Substitutions in a nanobody directed at an annelid IRF protein

Target, an IRF tryptophan pentad repeat domain-containing protein from Annelida (possibly a single domain of it): MLLRPWLELHLETGDVPGLEWVDRSRSMFRILWKHRSKGNWTSLHGAVFVEWAKNTGRYSDNMDSRPNYAHLKTRLRCAINKAPDIEEVESLTNMRAYEPFKVYKFLPKPG

Starting binder, a 117-residue nanobody (VHH): QVQLAESGGGLVQPGGSLRLSCSASGGTEDFAAMGWYRQAPGKQRELVASIFEYPRISTNYADSVKGRFTISRDNVEKRVYLEMNNLKPEDTAVYYCNAVSSRAQYWGQGTQVTVSS

Here is the predicted structure of the unmutated complex.
């Protein structure tokens, strides 16, 4: 599934921890963005990155070791950066919060 | 045009309290978040508190104000409040209201808060 349809599906269903809408018009959403080295980090903080990796065929539940969350996070970040219809809302992003997060918005689709 | 208007700033003694209010007018935009920032002389503007209301209330505070400040929002009137208790000289700054929609970010003119003995 392509990135924007995948995001819209999981935002609509609310089934991925750390991925949720932040406005009633469903144009802006936030993603938990906590560094794994933080003392209160849990697997819920990595859920969105794992689920994206599963969608792209780059992840298996039968791995013997802990996922490389830095790599998974980088893959989602790069995918968003390449998307012409998704922008970060830097004024609402808060990487210094107790639960750090980034905020993004969907731009209108062409046509 | 959306306009933000702050009120409630002033001079208080250490340990005192103030309540800031900000109202949005001149538009029909749905704001994802409203918040308060502050800027002391010679320092960068910093987030004090923010509030998201959809799908549920979610608040964020700077570490320096946790337990002393409370942000709240009146969605019906598009108004945000900052209750500031146990104020310290370090809280002295110009406080700015902020509102963000998918279309734009809006700022108030600022209100001065001065905490001195």
């Amino acid at each position: 599934m392509l990135l924007r349809p995948w995001l819209e599906l999981h935002l609509e269903t609310g089934d991925v921890p750390g991925l949720e809408w932040v406005d009633r018009s469903r144009s802006m959403f936030r993603i938990l963005w906590k560094h794994r080295s933080k003392g209160n980090w849990t697997s819920l903080h990595g859920a969105v990155f794992v689920e994206w990796a599963k969608n792209t065929g780059r992840y298996s539940d039968n791995m013997d070791s802990r996922p490389n969350y830095a790599h998974l996070k980088t893959r989602l970040r790069c995918a968003i950066n390449k998307a012409p219809d998704i922008e970060e809302v830097e004024s609402l992003t808060n990487m210094r919060a107790y639960e750090p997060f980034k905020v993004y918005k969907f731009l209108p689709k062409p046509g | 045009q959306v306009q933000l208007a702050e009120s409630g700033g002033g001079l208080v003694q250490p340990g005192g309290s103030l309540r800031l209010s900000c109202s949005a007018s001149g538009g029909t935009e749905d704001f994802a978040a409203m918040g308060w920032y502050r800027q002391a002389p010679g320092k960068q503007r910093e987030l004090v508190a923010s509030i998201f209301e959809y799908p549920r209330i979610s608040t964020n505070y700077a570490d320096s104000v946790k337990g002393r400040f409370t942000i709240s929002r009146d969605n019906v009137e598009k108004r945000v409040y900052l209750e500031m208790n146990n104020l310290k000289p370090e809280d002295t700054a110009v406080y700015y209201c902020n509102a963000v929609s998918s279309r734009a970010q809006y700022w108030g003119q600022g209100t001065q808060v001065t905490v001195s003995s």

The site combines strand and loop residues of the target. V22, M28, L92 and F101 offer a nonpolar surface, which the starting binder covers with A32 and A33 of CDR1, F52 of CDR2 and V100 of CDR3. Binder Y54 lies along target W21 to R24, and the polar parts of the site include target E20, S25, S27, R30 and S91. Numbering is sequential along each chain and follows no antibody scheme. All structures are predicted, and every statement about binding is computed from them rather than measured.

1. Y54->F is flagged as a predicted neutral change for affinity. This CDR2 tyrosine rests against target W21, V22, D23 and R24, and phenylalanine covers the same stretch. The two side chains differ only by a hydroxyl, so the ring appears to do the work here. The starting design remains the running best.

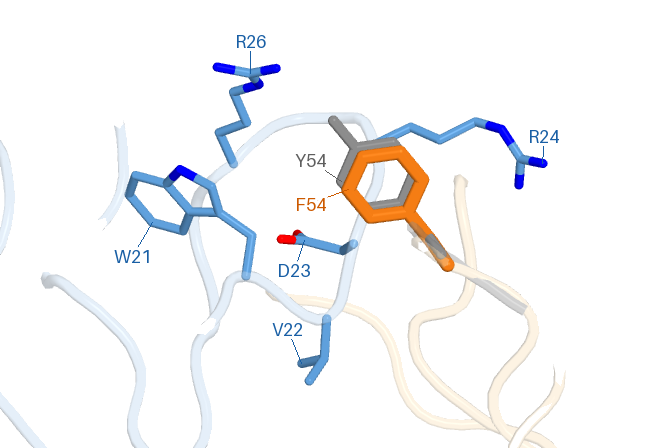
Y54->F, with the old side chain in gray, the new one in orange, and target W21, V22, D23, R24 and R26 in blue. These views use one predicted model apiece and draw its polar contacts as dashes; some don't hold up in repeat predictions, and the text doesn't count them.

2. The Q105->E variant is predicted to improve binding relative to the running best. In CDR3, the glutamine lies against target S91 and hydrogen bonds to it, whereas glutamate keeps only the hydrogen bond. Elsewhere, binder E53 gains a salt bridge with target R24. A carboxylate is a good acceptor for a serine hydroxyl, which may explain the gain, although the new salt bridge could also contribute. E105 is carried forward.

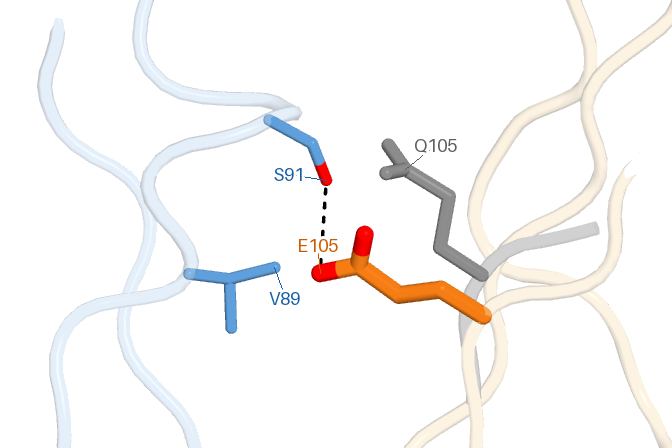
Q105->E beside target V89 and S91.

3. With S101->L in place, the target is predicted to be engaged less well than by the running best. Serine and leucine alike only graze target M28 from this CDR3 position. Binder Y37, L47 and V100 gain packing against target S91, N94 and M28, respectively, but binder D30 loses its backbone hydrogen bond and packing with target R24 as it leaves the like charge of target D23. The larger side chain may shift the binder without adding a useful contact of its own. S101 is kept.

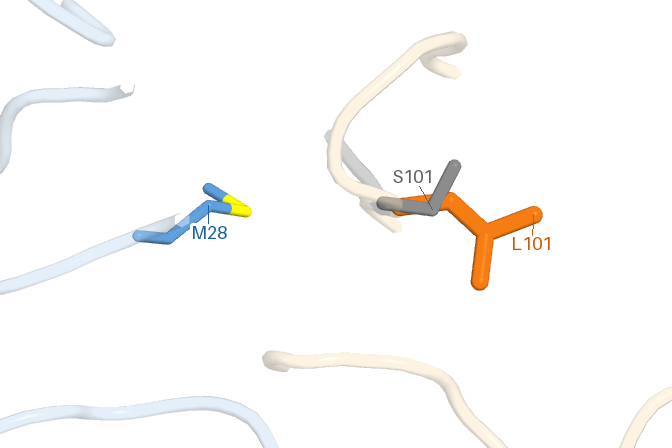
S101->L beside target M28.

4. For V100->I, the computed call is worse binding. Valine at this CDR3 position sits against target L92, and so does isoleucine. The added methylene might be awkward in a space that valine already fills, but the contacts are unchanged and do not explain the loss. V100 stays.

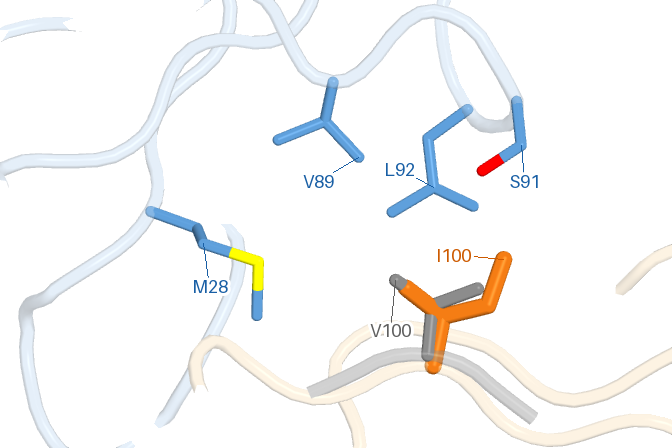
V100->I with target M28, V89, S91 and L92.

5. Relative to the running best, S102->E is predicted to disfavor complex formation. The CDR3 serine contacts target M28 and makes a backbone hydrogen bond with target K105. Glutamate trades these for a hydrogen bond to target S25 and packing against S27, bringing its charge close to target D23. Binder L47 gains contact with target N94, but the bond from binder D30 to the target S25 backbone and the E53 salt bridge are lost. Repulsion and the loss of the serine's contacts are plausible causes, and S102 is retained.

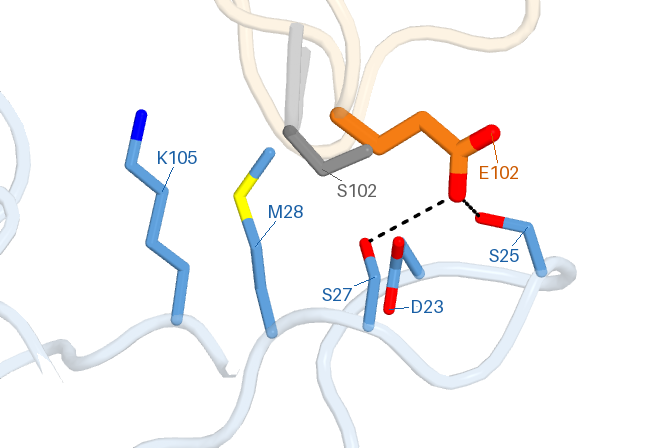
S102->E with target D23, S25, S27, M28 and K105.

6. A33->Y leaves predicted affinity diminished versus the running best. Either residue reaches target L92 from CDR1. With tyrosine, nearby binder D30 moves away from target D23 and loses its hydrogen bonds to the backbone of R24 and S25. Binder A32 now touches target D23, and binder S58 hydrogen bonds to target R30, evidently without compensating. The bulky ring may displace CDR1 from the target loop. The substitution is dropped.

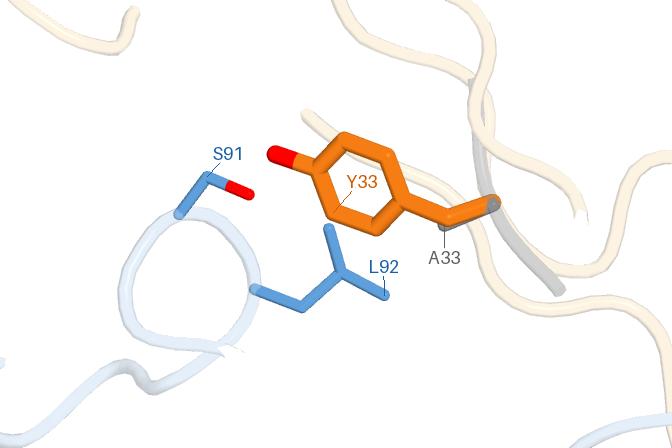
A33->Y beside target S91 and L92.

7. Y54->F, now in the design carrying E105, is flagged as making little difference to predicted affinity. The ring again covers target W21 to R24. Binder D30 gains a hydrogen bond to target S25, while binder E53 loses its salt bridge with target R24. These changes may offset each other, or each may matter little. The running best is unchanged.

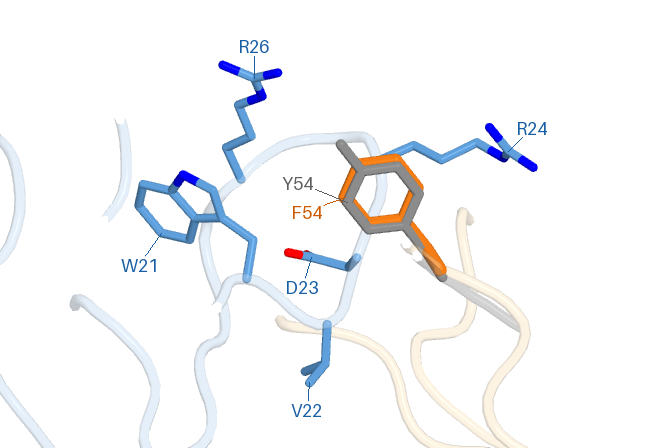
Y54->F with target W21, V22, D23, R24 and R26.

8. The Y54->K variant is predicted to reduce binding greatly relative to the running best. Lysine still touches target V22 and D23 but gives up the ring's contacts with W21 and R24, and binder D30 also loses its hold on target R24. New hydrogen bonds join the backbones of binder K54 and E53 to that of target V22, and E53 also bonds to the target R24 backbone. These apparently cannot replace the broad, flat surface of an aromatic ring. Lysine is not adopted.

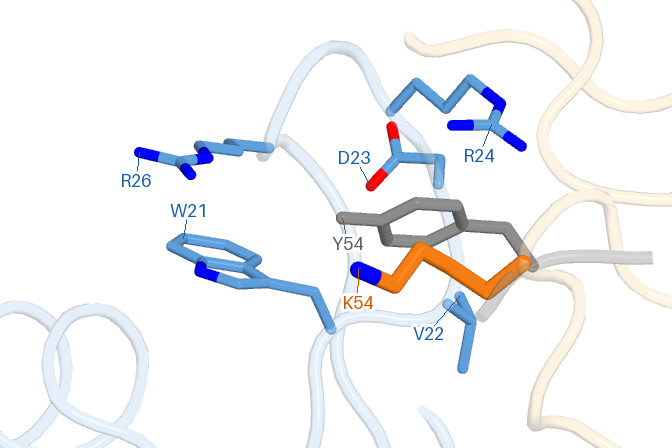
Y54->K with target W21, V22, D23, R24 and R26.

9. With A33->N in place, the modelled binder engages the target better than the running best does. Asparagine rests against target L92, as alanine does. Binder D30 gains a hydrogen bond to target S25, while in the binder framework Y37 loses its bond to the target S91 backbone and N60 leaves target F101. A compact polar residue may let CDR1 settle more favorably, although this mixed exchange of contacts does not establish the cause. N33 is carried forward with E105.

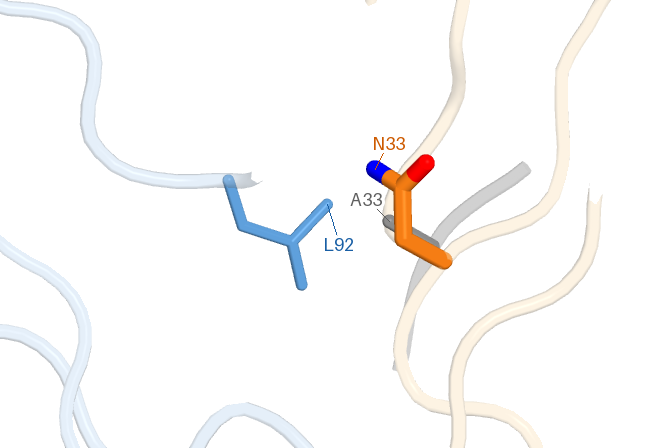
A33->N beside target L92.

10. For Y54->F in the design carrying N33 and E105, the computed call is no appreciable difference. Packing along target W21 to R24 is preserved, and no contact changes elsewhere. The hydroxyl again appears dispensable, and the running best stays as it is.

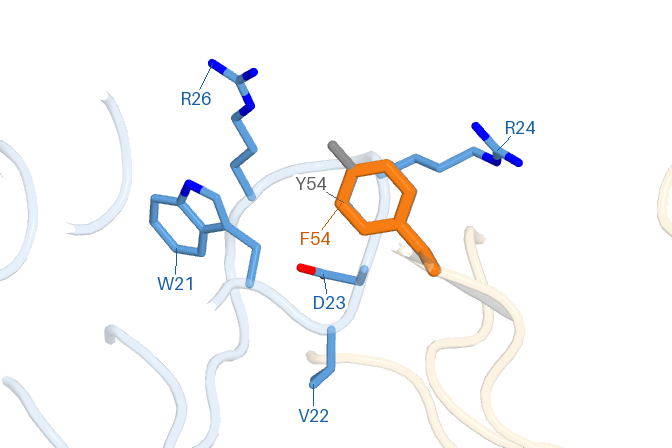
Y54->F alongside target W21, V22, D23, R24 and R26.

11. Relative to the running best, E53->I is predicted to leave complex formation essentially unaffected. In this background the CDR2 glutamate only brushes target R24, and isoleucine makes no consistent contact with the target. Tolerance of so different a side chain suggests that position 53 contributes little to the interface. E53 remains.

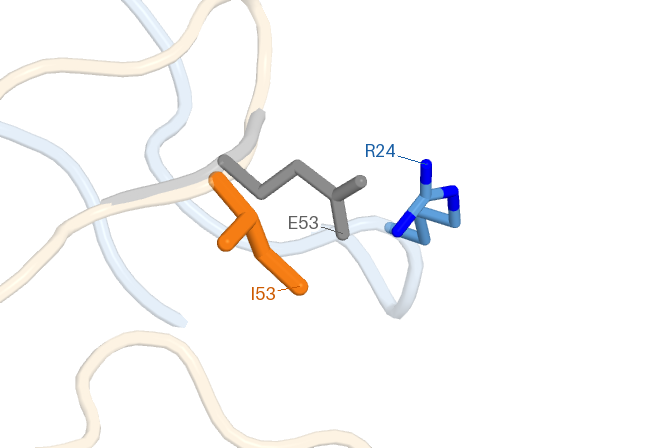
E53->I beside target R24.

12. F52->Y/P55->R leaves predicted affinity sharply diminished versus the running best. Before the change, binder F52 lies against target V22, L92 and F101, and P55, also in CDR2, against target E20. The variant cannot be placed reliably on the target, so its contacts are unknown. A hydroxyl could be costly to bury in the nonpolar patch, and removing proline could loosen the loop, but the two effects cannot be separated. Neither substitution is kept.

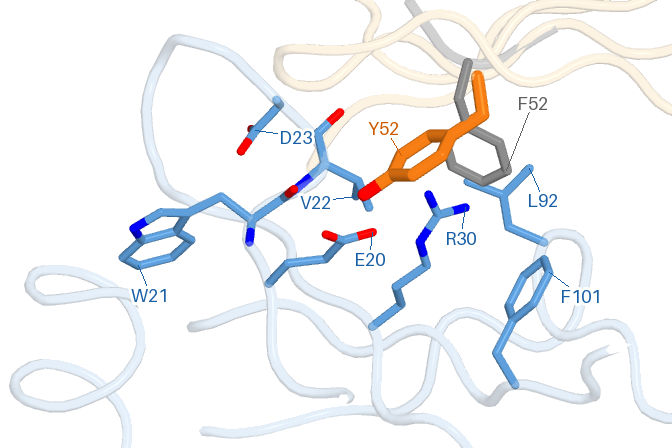
F52->Y, with the variant laid onto the earlier design's pose, among target E20, W21, V22, D23, R30, L92 and F101.

13. R56->Y is flagged as a predicted affinity loss. The CDR2 arginine forms a salt bridge with target E20, although it also lies near the positive charge of target R30. Tyrosine hydrogen bonds to both and rests against E20, while binder D30 loses a hydrogen bond to target S25. The charge pair with E20 seems to be worth more than neutral hydrogen bonds, even with a like charge nearby. R56 is retained.

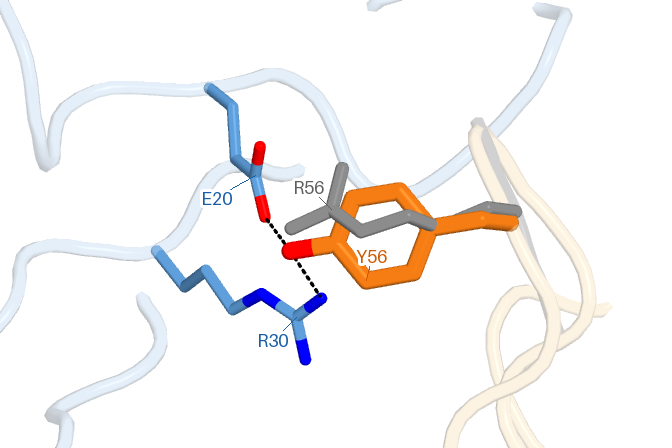
R56->Y with target E20 and R30.

14. The Y54->F/S58->D variant is expected to improve binding relative to the running best. Phenylalanine preserves the contacts with target W21 to R24. Further along CDR2, serine makes only marginal contact with target R30, whereas aspartate forms a salt bridge with it. Because Y54->F alone is neutral on the same background in trial 10, the gain most likely comes from D58. Its negative charge may also ease the repulsion between binder R56 and target R30. Both substitutions are carried forward.

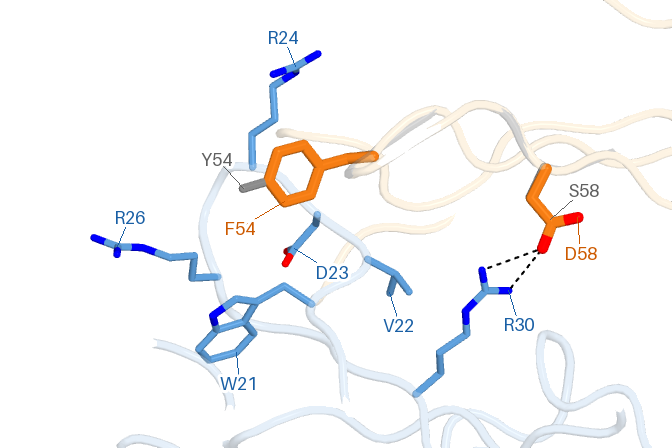
Y54->F/S58->D with target W21, V22, D23, R24, R26 and R30.

15. With F54->W in place, predicted engagement of the target is worse than for the running best. Tryptophan keeps the contacts with target V22, D23 and R24 but loses that with W21. Aromatic character alone therefore seems insufficient, and the single ring of phenylalanine or tyrosine probably fits this stretch better than the larger indole. F54 stays.

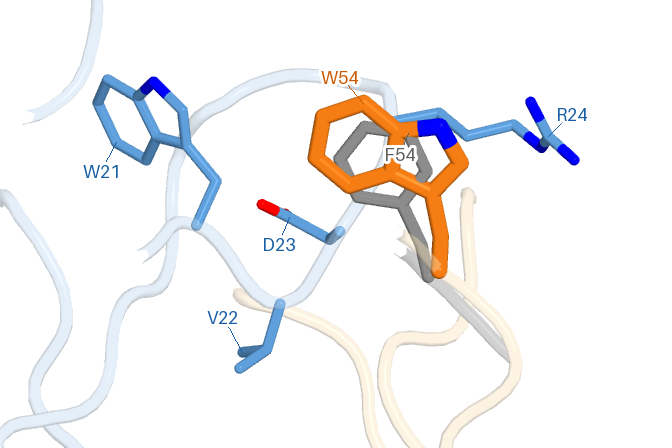
F54->W with target W21, V22, D23 and R24.

16. For D58->E, the computed call is about the same binding. Glutamate preserves the salt bridge with target R30, while its longer side chain also approaches the like charge of target E20, at no evident net cost. Either acid appears able to serve here, and the running best keeps D58.

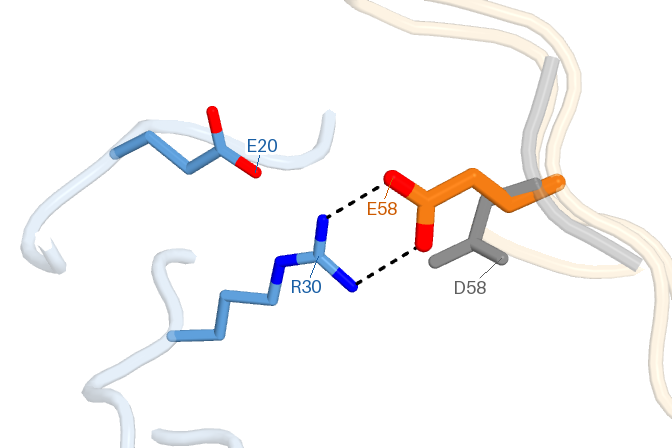
D58->E with target E20 and R30.

17. Relative to the running best, N33->L/D58->E is predicted to strongly disfavor complex formation. Binder E58 again pairs with target R30 near E20, and leucine, like asparagine, touches target L92. However, binder A32 loses contact with target M28, binder F52 leaves target L92, and binder E105 rests against target S91 without its hydrogen bond. Since D58->E alone is neutral, leucine is the likely cause, at least in this pairing. Its greater bulk may crowd the neighbors around target L92. The pair is discarded.

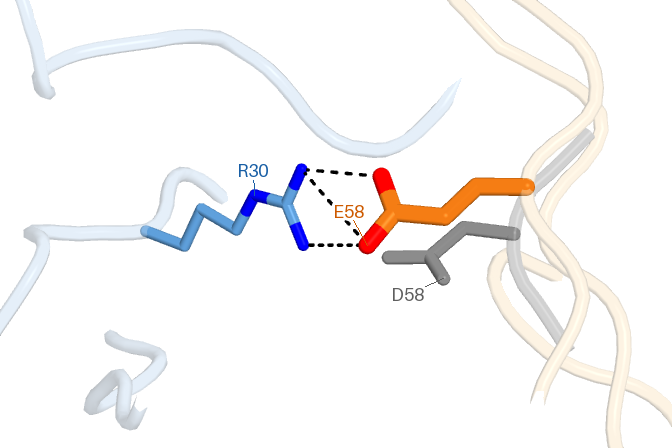
D58->E beside target R30.

18. A32->G/F54->R leaves predicted affinity far below that of the running best. Binder A32 had been in contact with target V22 and M28, and F54 with target W21 to R24, but no dependable binding geometry emerges for the variant. Glycine removes a methyl group from the nonpolar patch, while arginine replaces the ring with a positive charge that could fall near target R24. Either or both may be responsible, and neither is adopted.

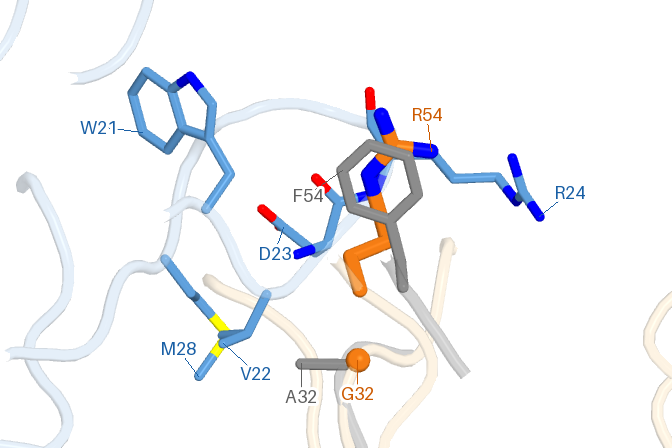
A32->G/F54->R, with the variant laid onto the earlier design's pose, among target W21, V22, D23, R24 and M28.

The best design overall is that of trial 14, which carries A33->N/Y54->F/S58->D/Q105->E. Its interface is modelled with confidence, and it is predicted to bind far better than the starting nanobody.

Final sequence: QVQLAESGGGLVQPGGSLRLSCSASGGTEDFANMGWYRQAPGKQRELVASIFEFPRIDTNYADSVKGRFTISRDNVEKRVYLEMNNLKPEDTAVYYCNAVSSRAEYWGQGTQVTVSS

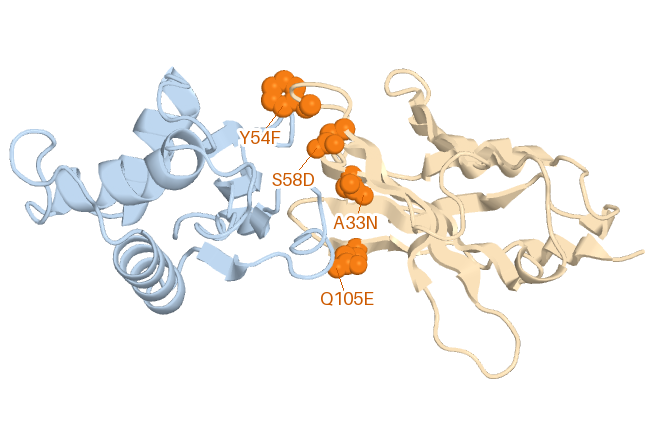
The whole final complex, with the target in pale blue, the binder in pale orange and the side chains that differ from the start as orange spheres.

Against this target, the predictions favor closely fitted nonpolar contacts supported by matched polar ones. Binder A32, F52 and V100 cover the surface formed by target V22, M28, L92 and F101, and position 54 is best served by phenylalanine or tyrosine lying along target W21 to R24. At binder position 33, beside target L92, asparagine is preferred to alanine. The favored charges are arginine at 56 for target E20, either acid at 58 for target R30, and glutamate at 105 as a hydrogen-bond partner for target S91. Binder D30 holds the backbone of target R24 and S25, and several poorer variants weaken that hold, whereas position 53 appears tolerant.

The predictions disfavor extra bulk in the binder, namely tyrosine and probably leucine at 33, tryptophan at 54, isoleucine at 100 and leucine in place of serine at 101. They also disfavor lysine at 54, tyrosine in place of the charge at 56, and glutamate in place of serine at 102, where it meets target D23. F52->Y/P55->R and A32->G/F54->R are strongly disfavored as pairs, with the share of each substitution unresolved.